# Editing a nanobody against a BrnT family toxin

The target is a BrnT family toxin, from a bacterial toxin–antitoxin system. Its binding site spans helices, strands and loops, mixing hydrophobic and charged side chains.

Target sequence: MEYEWDEAKRLSNIEKHRVDLLDALLMFESWVFTELDDRFDYGEARFRSTGMVDGVCYVLIHAERDGRKRLISAWRGGRRDQRKYQAGYARRDQSDER

Starting nanobody: QVQLVESGGGLVQPRGSLRLSCAASGFDLSEYIVSWYRQAPGKEREMVSTIFEKFGIINYSDSVKGRFTISRDNAKNTVYLHMNSLKPEDTAVYYCNAKRGLRSPWGQGTQVTVSS

Predicted structure:
Amino acid sequence: MEYEWDEAKRLSNIEKHRVDLLDALLMFESWVFTELDDRFDYGEARFRSTGMVDGVCYVLIHAERDGRKRLISAWRGGRRDQRKYQAGYARRDQSDER
Amino acid sequence: QVQLVESGGGLVQPRGSLRLSCAASGFDLSEYIVSWYRQAPGKEREMVSTIFEKFGIINYSDSVKGRFTISRDNAKNTVYLHMNSLKPEDTAVYYCNAKRGLRSPWGQGTQVTVSS
């Protein structure tokens, strides 16, 4: 799996959301809760992943094509995001257990 | 003590080559997203290249694609920037940054000057 991003979008995401896409990316070192992002017809499949990096909850929008994961936007997860993550984590495949 | 040290900068003629090194001490660089940035006089600092092989990340800015190659030697705890086909507009101070969460050490920078 290769990861990629648009640098202009990375900088604007920092300005808008105070989150670096590269910090949010680190969520993929651990279990993440992923769902289809169907809020709009984007002309491509987009996904919303919720995960943790050093105790901080992030939400990350990404698209996948041809073995590449394109990072689109990210922000700090709110309480609803955190509950969704915790519920999914409780039911996850136990192979990720510490 | 956590430290990044850049080296390999210098004066070079157009179409020449240089290899920059970013050596880490006090931490394992393989756990970090490592980026090269550059800043020319009077310009904003810009990202040049990024490597994080754990996630298959090897990325270049449009201005250096096809000319620069980033690589890592884990045995030496070092990231390299191989710069080929150098142009006067590549003249800048080059900085190495390692990033993991809130930890984001920077090197001191190394000057690259491509004669016009």

All structures and outcomes here are computed, not measured. Numbering is sequential along each chain. Edited residues belong to the binder, and the residues they contact belong to the target. Each mutant is compared with the working design, the best so far.

## Mutant 1

Problem: What follows from tyrosine in place of Thr50, valine in place of Asn59 and asparagine in place of Arg100? In CDR2, Thr50 packs on Trp5 and Asn59 grazes it; in CDR3, Arg100 touches Leu26 and pairs with Glu29.

Solution: The mutant comes out far behind in the prediction, with no reliable pose. Crowding near Trp5 or the lost charge could be responsible.

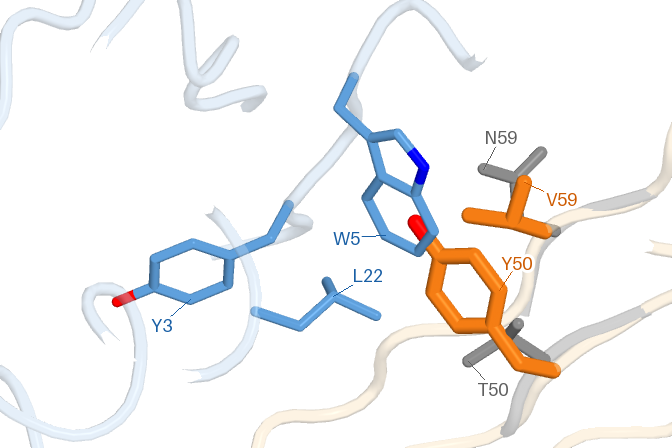
Tyr50 and Val59 overlaid on the earlier pose near target Tyr3, Trp5 and Leu22, with old side chains gray, new ones orange and target residues blue. Dashes in these pictures mark polar contacts in a single prediction; a bond that most other predictions lack is treated as absent in the text.

## Mutant 2

Problem: Ile57 packs on Tyr3 and Trp5, while Gly101 skims Asp23, Leu26 and Asp54. What about valine in place of Ile57 and leucine in place of Gly101?

Solution: The prediction is essentially level, so neither edit stays. Val57 keeps both contacts; Leu101 packs on Asp23, Leu26, Val53 and Asp54, its backbone hydrogen-bonding to Asp23. Binder Tyr37 loses its hydrogen bond to Arg10, perhaps offsetting this.

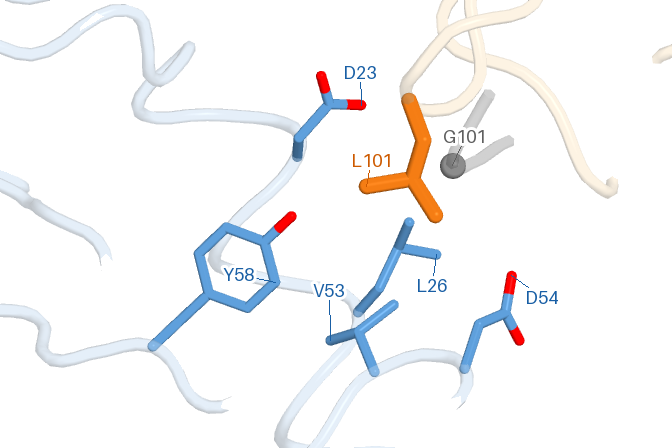
Leu101 with target Asp23, Leu26, Val53, Asp54 and Tyr58.

## Mutant 3

Problem: What happens with aspartate in place of both Gly56, which brushes Met1 and Glu2, and Gly101, near Asp23 and Asp54?

Solution: The modelled interface deteriorates sharply, leaving no dependable pose. The added negative charges probably repel their acidic neighbours.

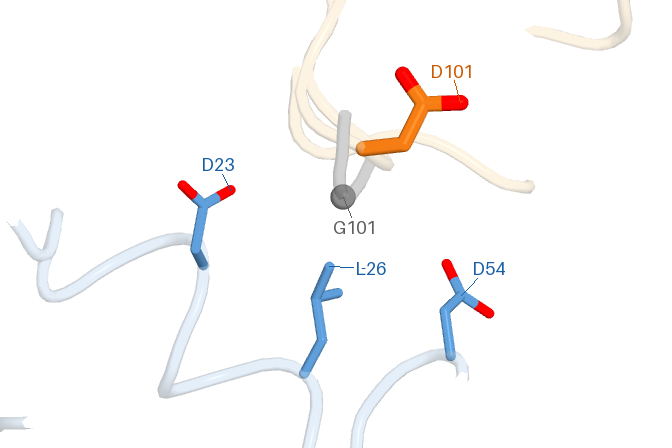
Asp101 with target Asp23, Leu26 and Asp54.

## Mutant 4

Problem: Asn59 and Gly101 make only glancing contacts. How does leucine in place of each fare?

Solution: It comes out ahead in the prediction and becomes the working design. The pose shifts: Leu59 packs on Trp5, and Leu101 on Asp23, Val53, Asp54 and Tyr58, with a backbone hydrogen bond to Asp23. Binder Arg100 gains a salt bridge to Asp54. Added burial may help, though Leu101 brought no net gain in mutant 2.

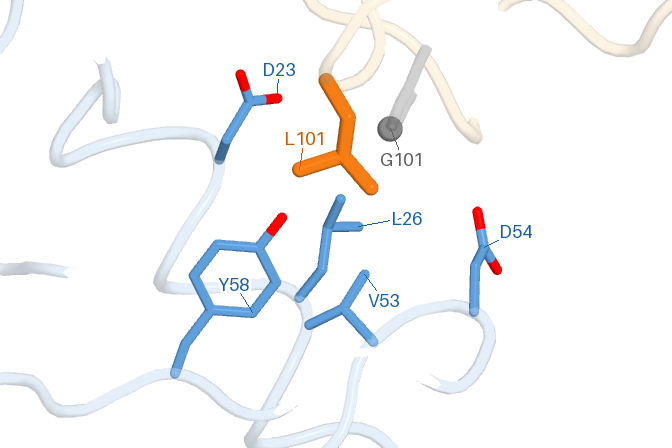
Leu101 beside target Asp23, Leu26, Val53, Asp54 and Tyr58.

## Mutant 5

Problem: In CDR2, Phe52 touches Leu22 and Leu26, Ile57 touches Tyr3 and Trp5, and Leu59 touches Trp5. What do isoleucine in place of Phe52, valine in place of Ile57 and asparagine in place of Leu59 do?

Solution: The modelled interface improves, and all three carry forward. Ile52 retains only Leu22; the others keep their partners. Binder Met47, Thr50 and Phe55 gain packing on Glu7, Trp5 and Phe28 respectively, suggesting that trimmer side chains let the loop settle.

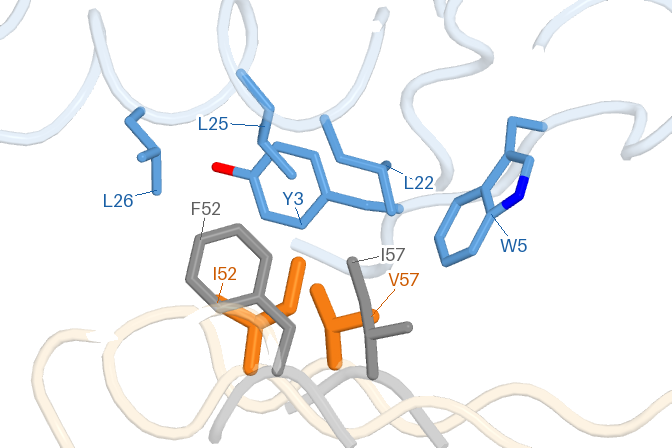
Val57 and Ile52 with target Tyr3, Trp5, Leu22, Leu25 and Leu26.

## Mutant 6

Problem: Ile33 in CDR1 rests on Leu22, and Thr50 on Trp5. What about phenylalanine in place of Ile33 and glutamate in place of Thr50?

Solution: This pair falls far behind in the prediction. Phe33 adds Leu26, but Glu50, still on Trp5, sits near Glu7, which binder Met47 no longer touches. Charge repulsion is a plausible cause.

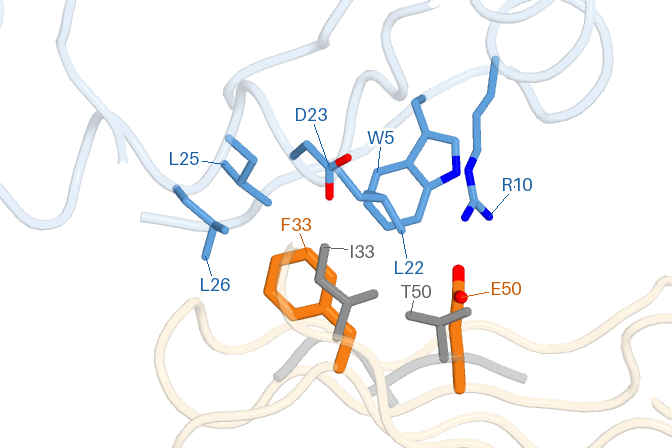
Phe33 and Glu50 with target Trp5, Arg10, Leu22, Asp23, Leu25 and Leu26.

## Mutant 7

Problem: Ile33 and Ile52 touch Leu22; Lys99 in CDR3 forms salt bridges with Asp20 and Asp23. What follows from tryptophan in place of Ile33, phenylalanine in place of Ile52 and tyrosine in place of Lys99?

Solution: The modelled interface deteriorates greatly. Trp33 reaches Trp5, Leu22 and Leu25, Phe52 meets Leu26, and Tyr99 hydrogen-bonds to both aspartates. Neutral bonds may substitute poorly for salt bridges, or the rings may crowd the site.

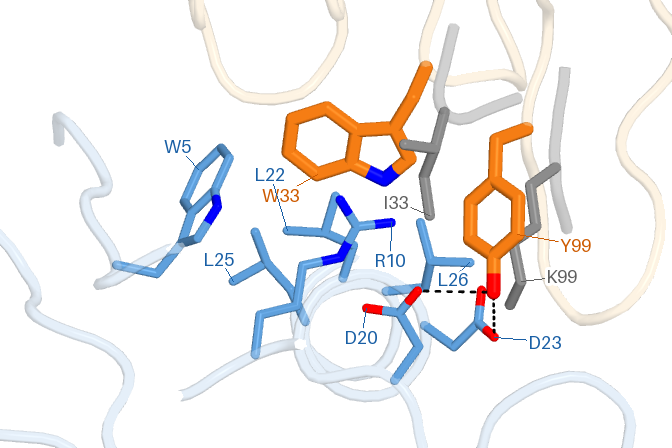
Tyr99 and Trp33 with target Trp5, Arg10, Asp20, Leu22, Asp23, Leu25 and Leu26.

## Mutant 8

Problem: Asn59 packs on Trp5; Arg100 touches Leu26 and bridges Glu29 and Asp54. How do tyrosine in place of Asn59 and valine in place of Arg100 fare?

Solution: The prediction puts them far behind. Tyr59 keeps Trp5, but Val100 makes no lasting contact, and binder Leu101 loses its backbone hydrogen bond. The missing salt bridges probably matter most.

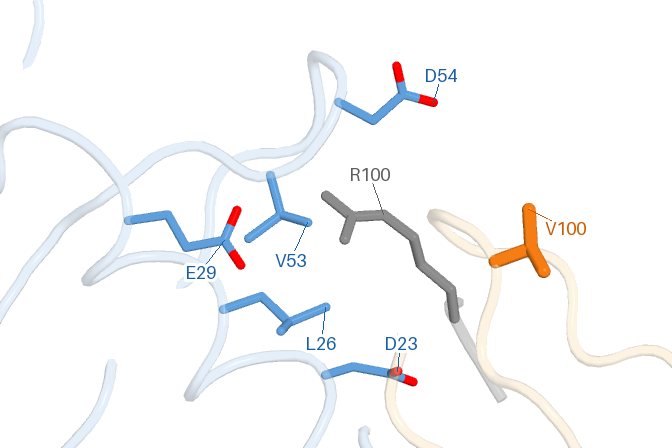
Val100 with target Asp23, Leu26, Glu29, Val53 and Asp54.

## Mutant 9

Problem: Phe55 in CDR2 covers Tyr3, Leu26, Phe28 and Glu29, while Leu102 has no steady partner. What about valine in place of Phe55 and serine in place of Leu102?

Solution: The modelled interface improves, and both edits join the working design. Val55 packs on Tyr3, Leu25 and Phe28, and Ser102 stays free. A smaller hydrophobe may fit better, or removing an unengaged leucine may help.

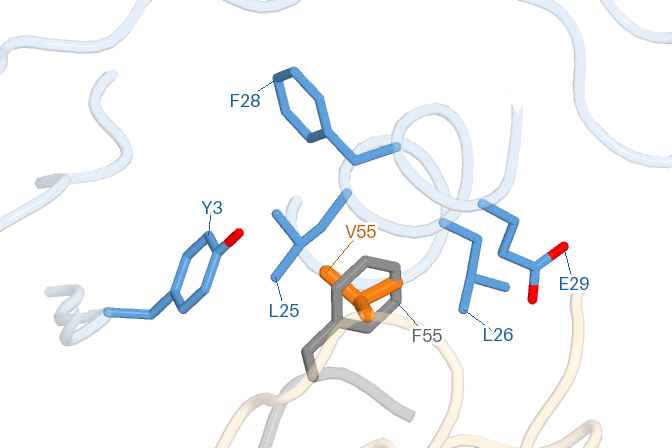
Val55 with target Tyr3, Leu25, Leu26, Phe28 and Glu29.

## Mutant 10

Problem: Lys54 leans on Glu29; Leu101 contacts Asp23, Val53, Asp54 and Tyr58. What happens with proline in place of Lys54 and glycine in place of Leu101?

Solution: The mutant lands far behind in the prediction. Pro54 touches Leu26 and Glu29, but Gly101 merely grazes Asp23. Lost packing likely hurts, and proline may strain CDR2.

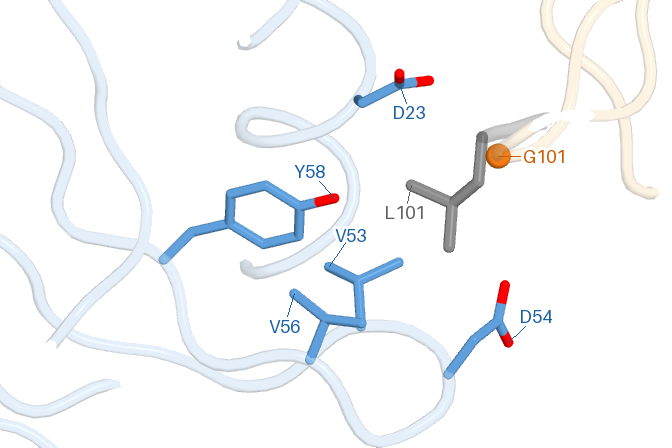
Gly101 with target Asp23, Val53, Asp54, Val56 and Tyr58.

## Mutant 11

Problem: Asp28 and Glu53 lack steady partners; Val55 touches Tyr3, Leu25 and Phe28. What do isoleucine in place of Asp28, serine in place of Glu53 and leucine in place of Val55 do?

Solution: The modelled interface holds about level, and the working design stands. Leu55 trades Tyr3 for Glu29, while Ile28 and Ser53 remain unengaged.

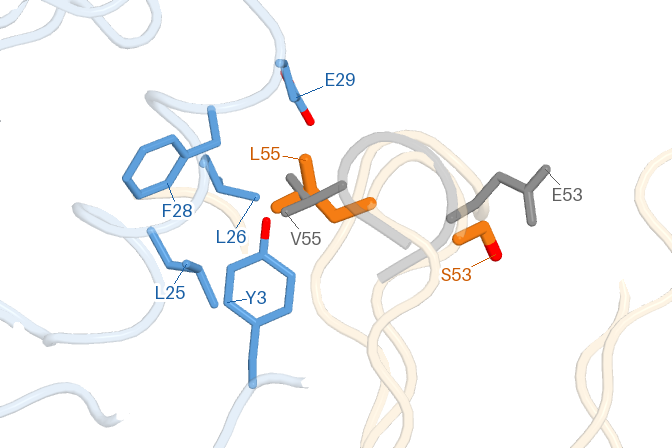
Leu55 and Ser53 with target Tyr3, Leu25, Leu26, Phe28 and Glu29.

## Mutant 12

Problem: What about leucine in place of Val55, on the same hydrophobic patch, with asparagine in place of Ser104, which has no steady contact?

Solution: The pair comes out ahead in the prediction and is kept. Leu55 spans Leu25, Leu26, Phe28 and Glu29; Asn104 stays free. Reaching Leu26 may help, but Leu55 gave no gain in mutant 11, so credit is uncertain.

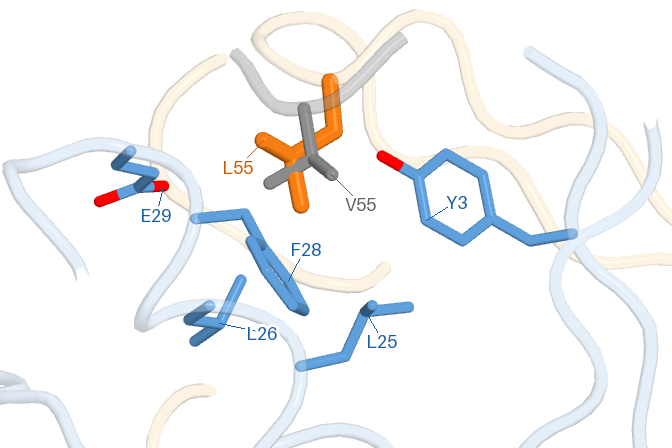
Leu55 with target Tyr3, Leu25, Leu26, Phe28 and Glu29.

## Mutant 13

Problem: Asp28 is unengaged, Lys54 touches Glu29, and Leu101 now contacts Asp23, Val53 and Val56. What follows from isoleucine in place of Asp28, alanine in place of Lys54 and glycine in place of Leu101?

Solution: The modelled interface deteriorates. Ile28 stays free and Ala54 keeps Glu29, but Gly101 only skims Asp23, and binder Arg103 loses a salt bridge to Asp54. Weaker CDR3 anchoring is the likely cost.

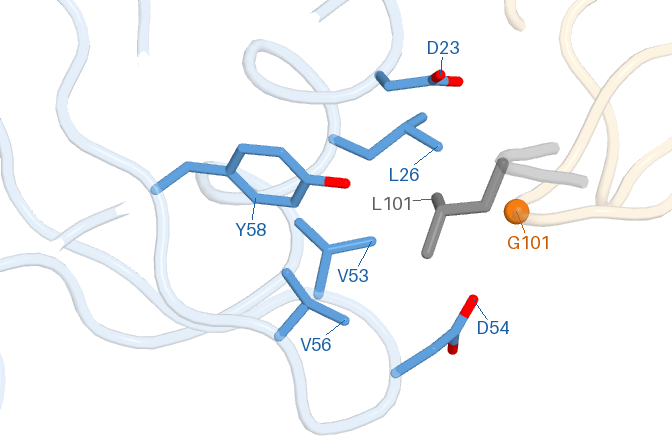
Gly101 with target Asp23, Leu26, Val53, Asp54, Val56 and Tyr58.

## Mutant 14

Problem: Ile33 packs on Leu22 and Leu26, Ile52 brushes Leu25 and Leu26, and Lys54 touches Glu29. How do valine in place of Ile33, leucine in place of Ile52 and alanine in place of Lys54 fare?

Solution: They fall behind in the prediction. All keep their partners, Leu52 more closely, yet binder Leu55 loses Leu26 and Lys99 its bridge to Asp20. The edits may unsettle their neighbours.

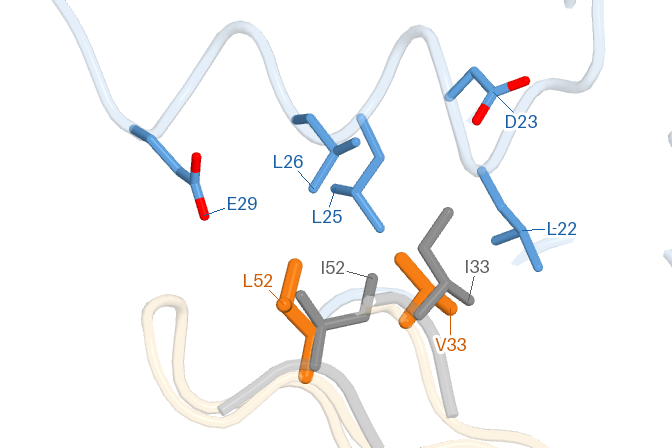
Val33 and Leu52 with target Leu22, Asp23, Leu25, Leu26 and Glu29.

## Mutant 15

Problem: Asn59 touches Trp5, Lys99 pairs with Asp20 and Asp23, and Arg100 with Glu29 and Asp54. What about threonine in place of Asn59, asparagine in place of Lys99 and leucine in place of Arg100?

Solution: The modelled interface deteriorates severely, and no trustworthy pose emerges. Removing both positive charges from this acidic surface is the probable reason.

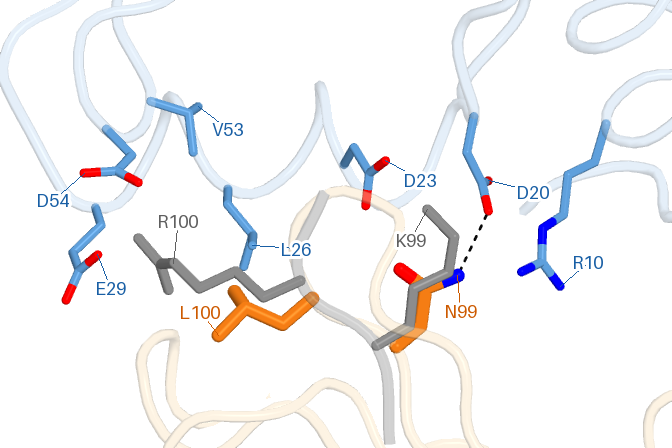
Leu100 and Asn99 with target Arg10, Asp20, Asp23, Leu26, Glu29, Val53 and Asp54.

## Mutant 16

Problem: Ile52 brushes Leu25 and Leu26; Leu101 contacts Asp23, Val53 and Val56. What happens with methionine in place of Ile52 and tyrosine in place of Leu101?

Solution: The mutant comes out far behind in the prediction. Met52 grazes Leu26 and Glu29, and Tyr101 touches only Asp54, losing the backbone hydrogen bond. The ring may be too large for leucine's niche.

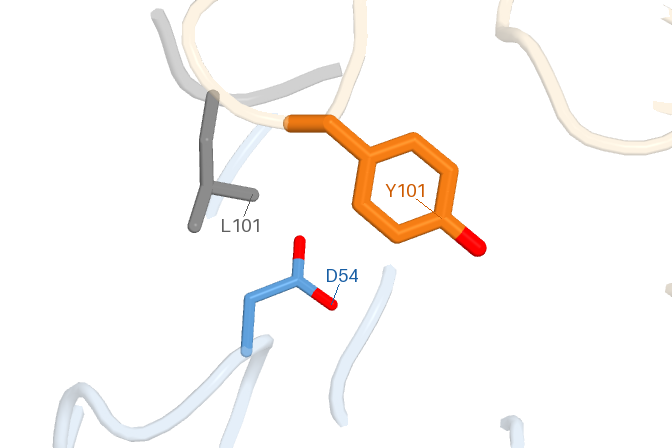
Tyr101 near target Asp54, with the old binder overlaid on the new pose.

## Mutant 17

Problem: Leu101 sits against Asp23, Val53 and Val56, and Arg103 pairs with Asp54. What do isoleucine in place of Leu101 and phenylalanine in place of Arg103 do?

Solution: The prediction barely moves, and neither edit stays. Ile101 keeps Val53 and Asp23, hydrogen bond included, while Phe103 finds no steady partner. Arg103's salt bridge seems dispensable.

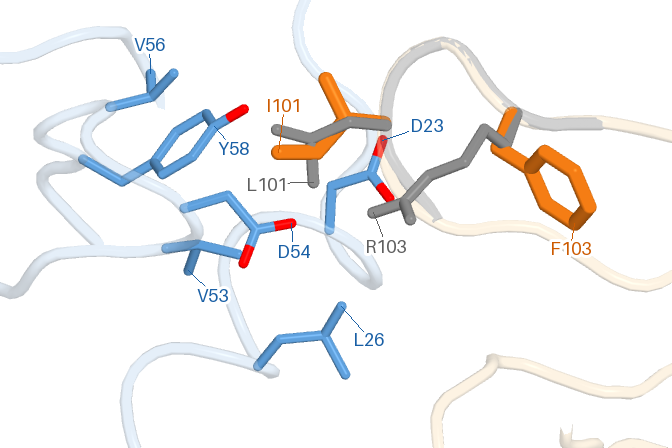
Ile101 and Phe103 with target Asp23, Leu26, Val53, Asp54, Val56 and Tyr58.

## Mutant 18

Problem: Val57 packs on Tyr3 and Trp5, and Leu101 on Asp23, Val53 and Val56. What about isoleucine in place of Val57 and glycine in place of Leu101?

Solution: The modelled interface deteriorates. Ile57 adds Leu25, and Gly101 keeps the backbone hydrogen bond but loses the packing, suggesting that the side chain itself matters.

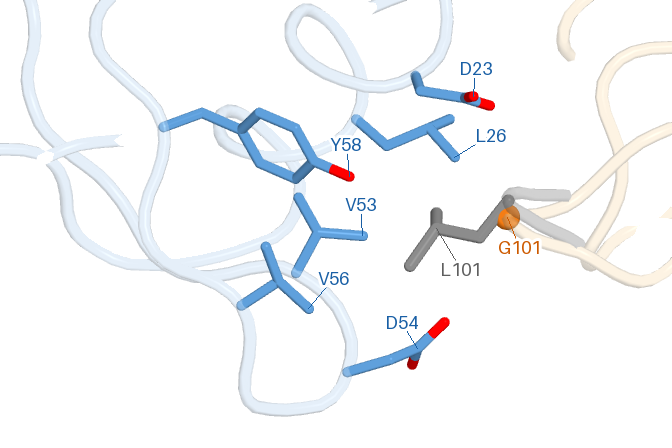
Gly101 beside target Asp23, Leu26, Val53, Asp54, Val56 and Tyr58.

## What this target wants

Mutant 12 is the best overall, far ahead of the start in the prediction, with a confidently modelled interface. It carries Ile52, Leu55, Val57, Leu101, Ser102 and Asn104.

Final nanobody: QVQLVESGGGLVQPRGSLRLSCAASGFDLSEYIVSWYRQAPGKEREMVSTIIEKLGVINYSDSVKGRFTISRDNAKNTVYLHMNSLKPEDTAVYYCNAKRLSRNPWGQGTQVTVSS

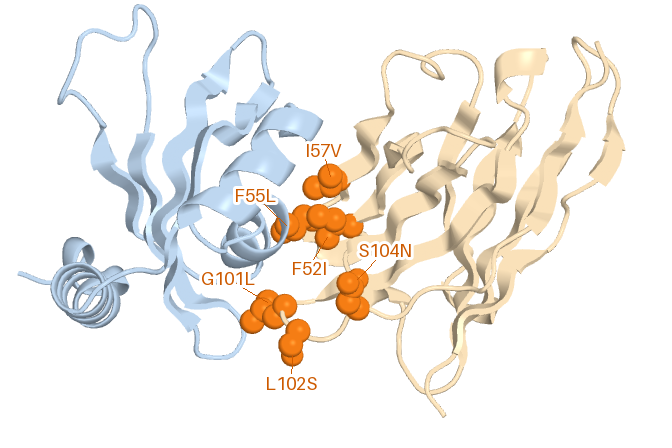
The final complex, with the target pale blue, the binder pale orange and side chains that differ from the start as orange spheres.

The predictions favor positive charges at binder positions 99 and 100, facing target Asp20, Asp23, Glu29 and Asp54, followed by leucine or isoleucine at 101 against target Val53. They also favor moderate aliphatic side chains at binder positions 33, 52, 55 and 57, over the target's Tyr3, Trp5, Leu22, Leu25, Leu26 and Phe28, with small polar Thr50 and Asn59 beside Trp5.

Since edits came in groups, individual roles remain inferences. The patterns to avoid are neutralizing binder positions 99 or 100, placing acids near target acids, returning 101 to glycine, and putting bulky rings at 33, 50 or 101.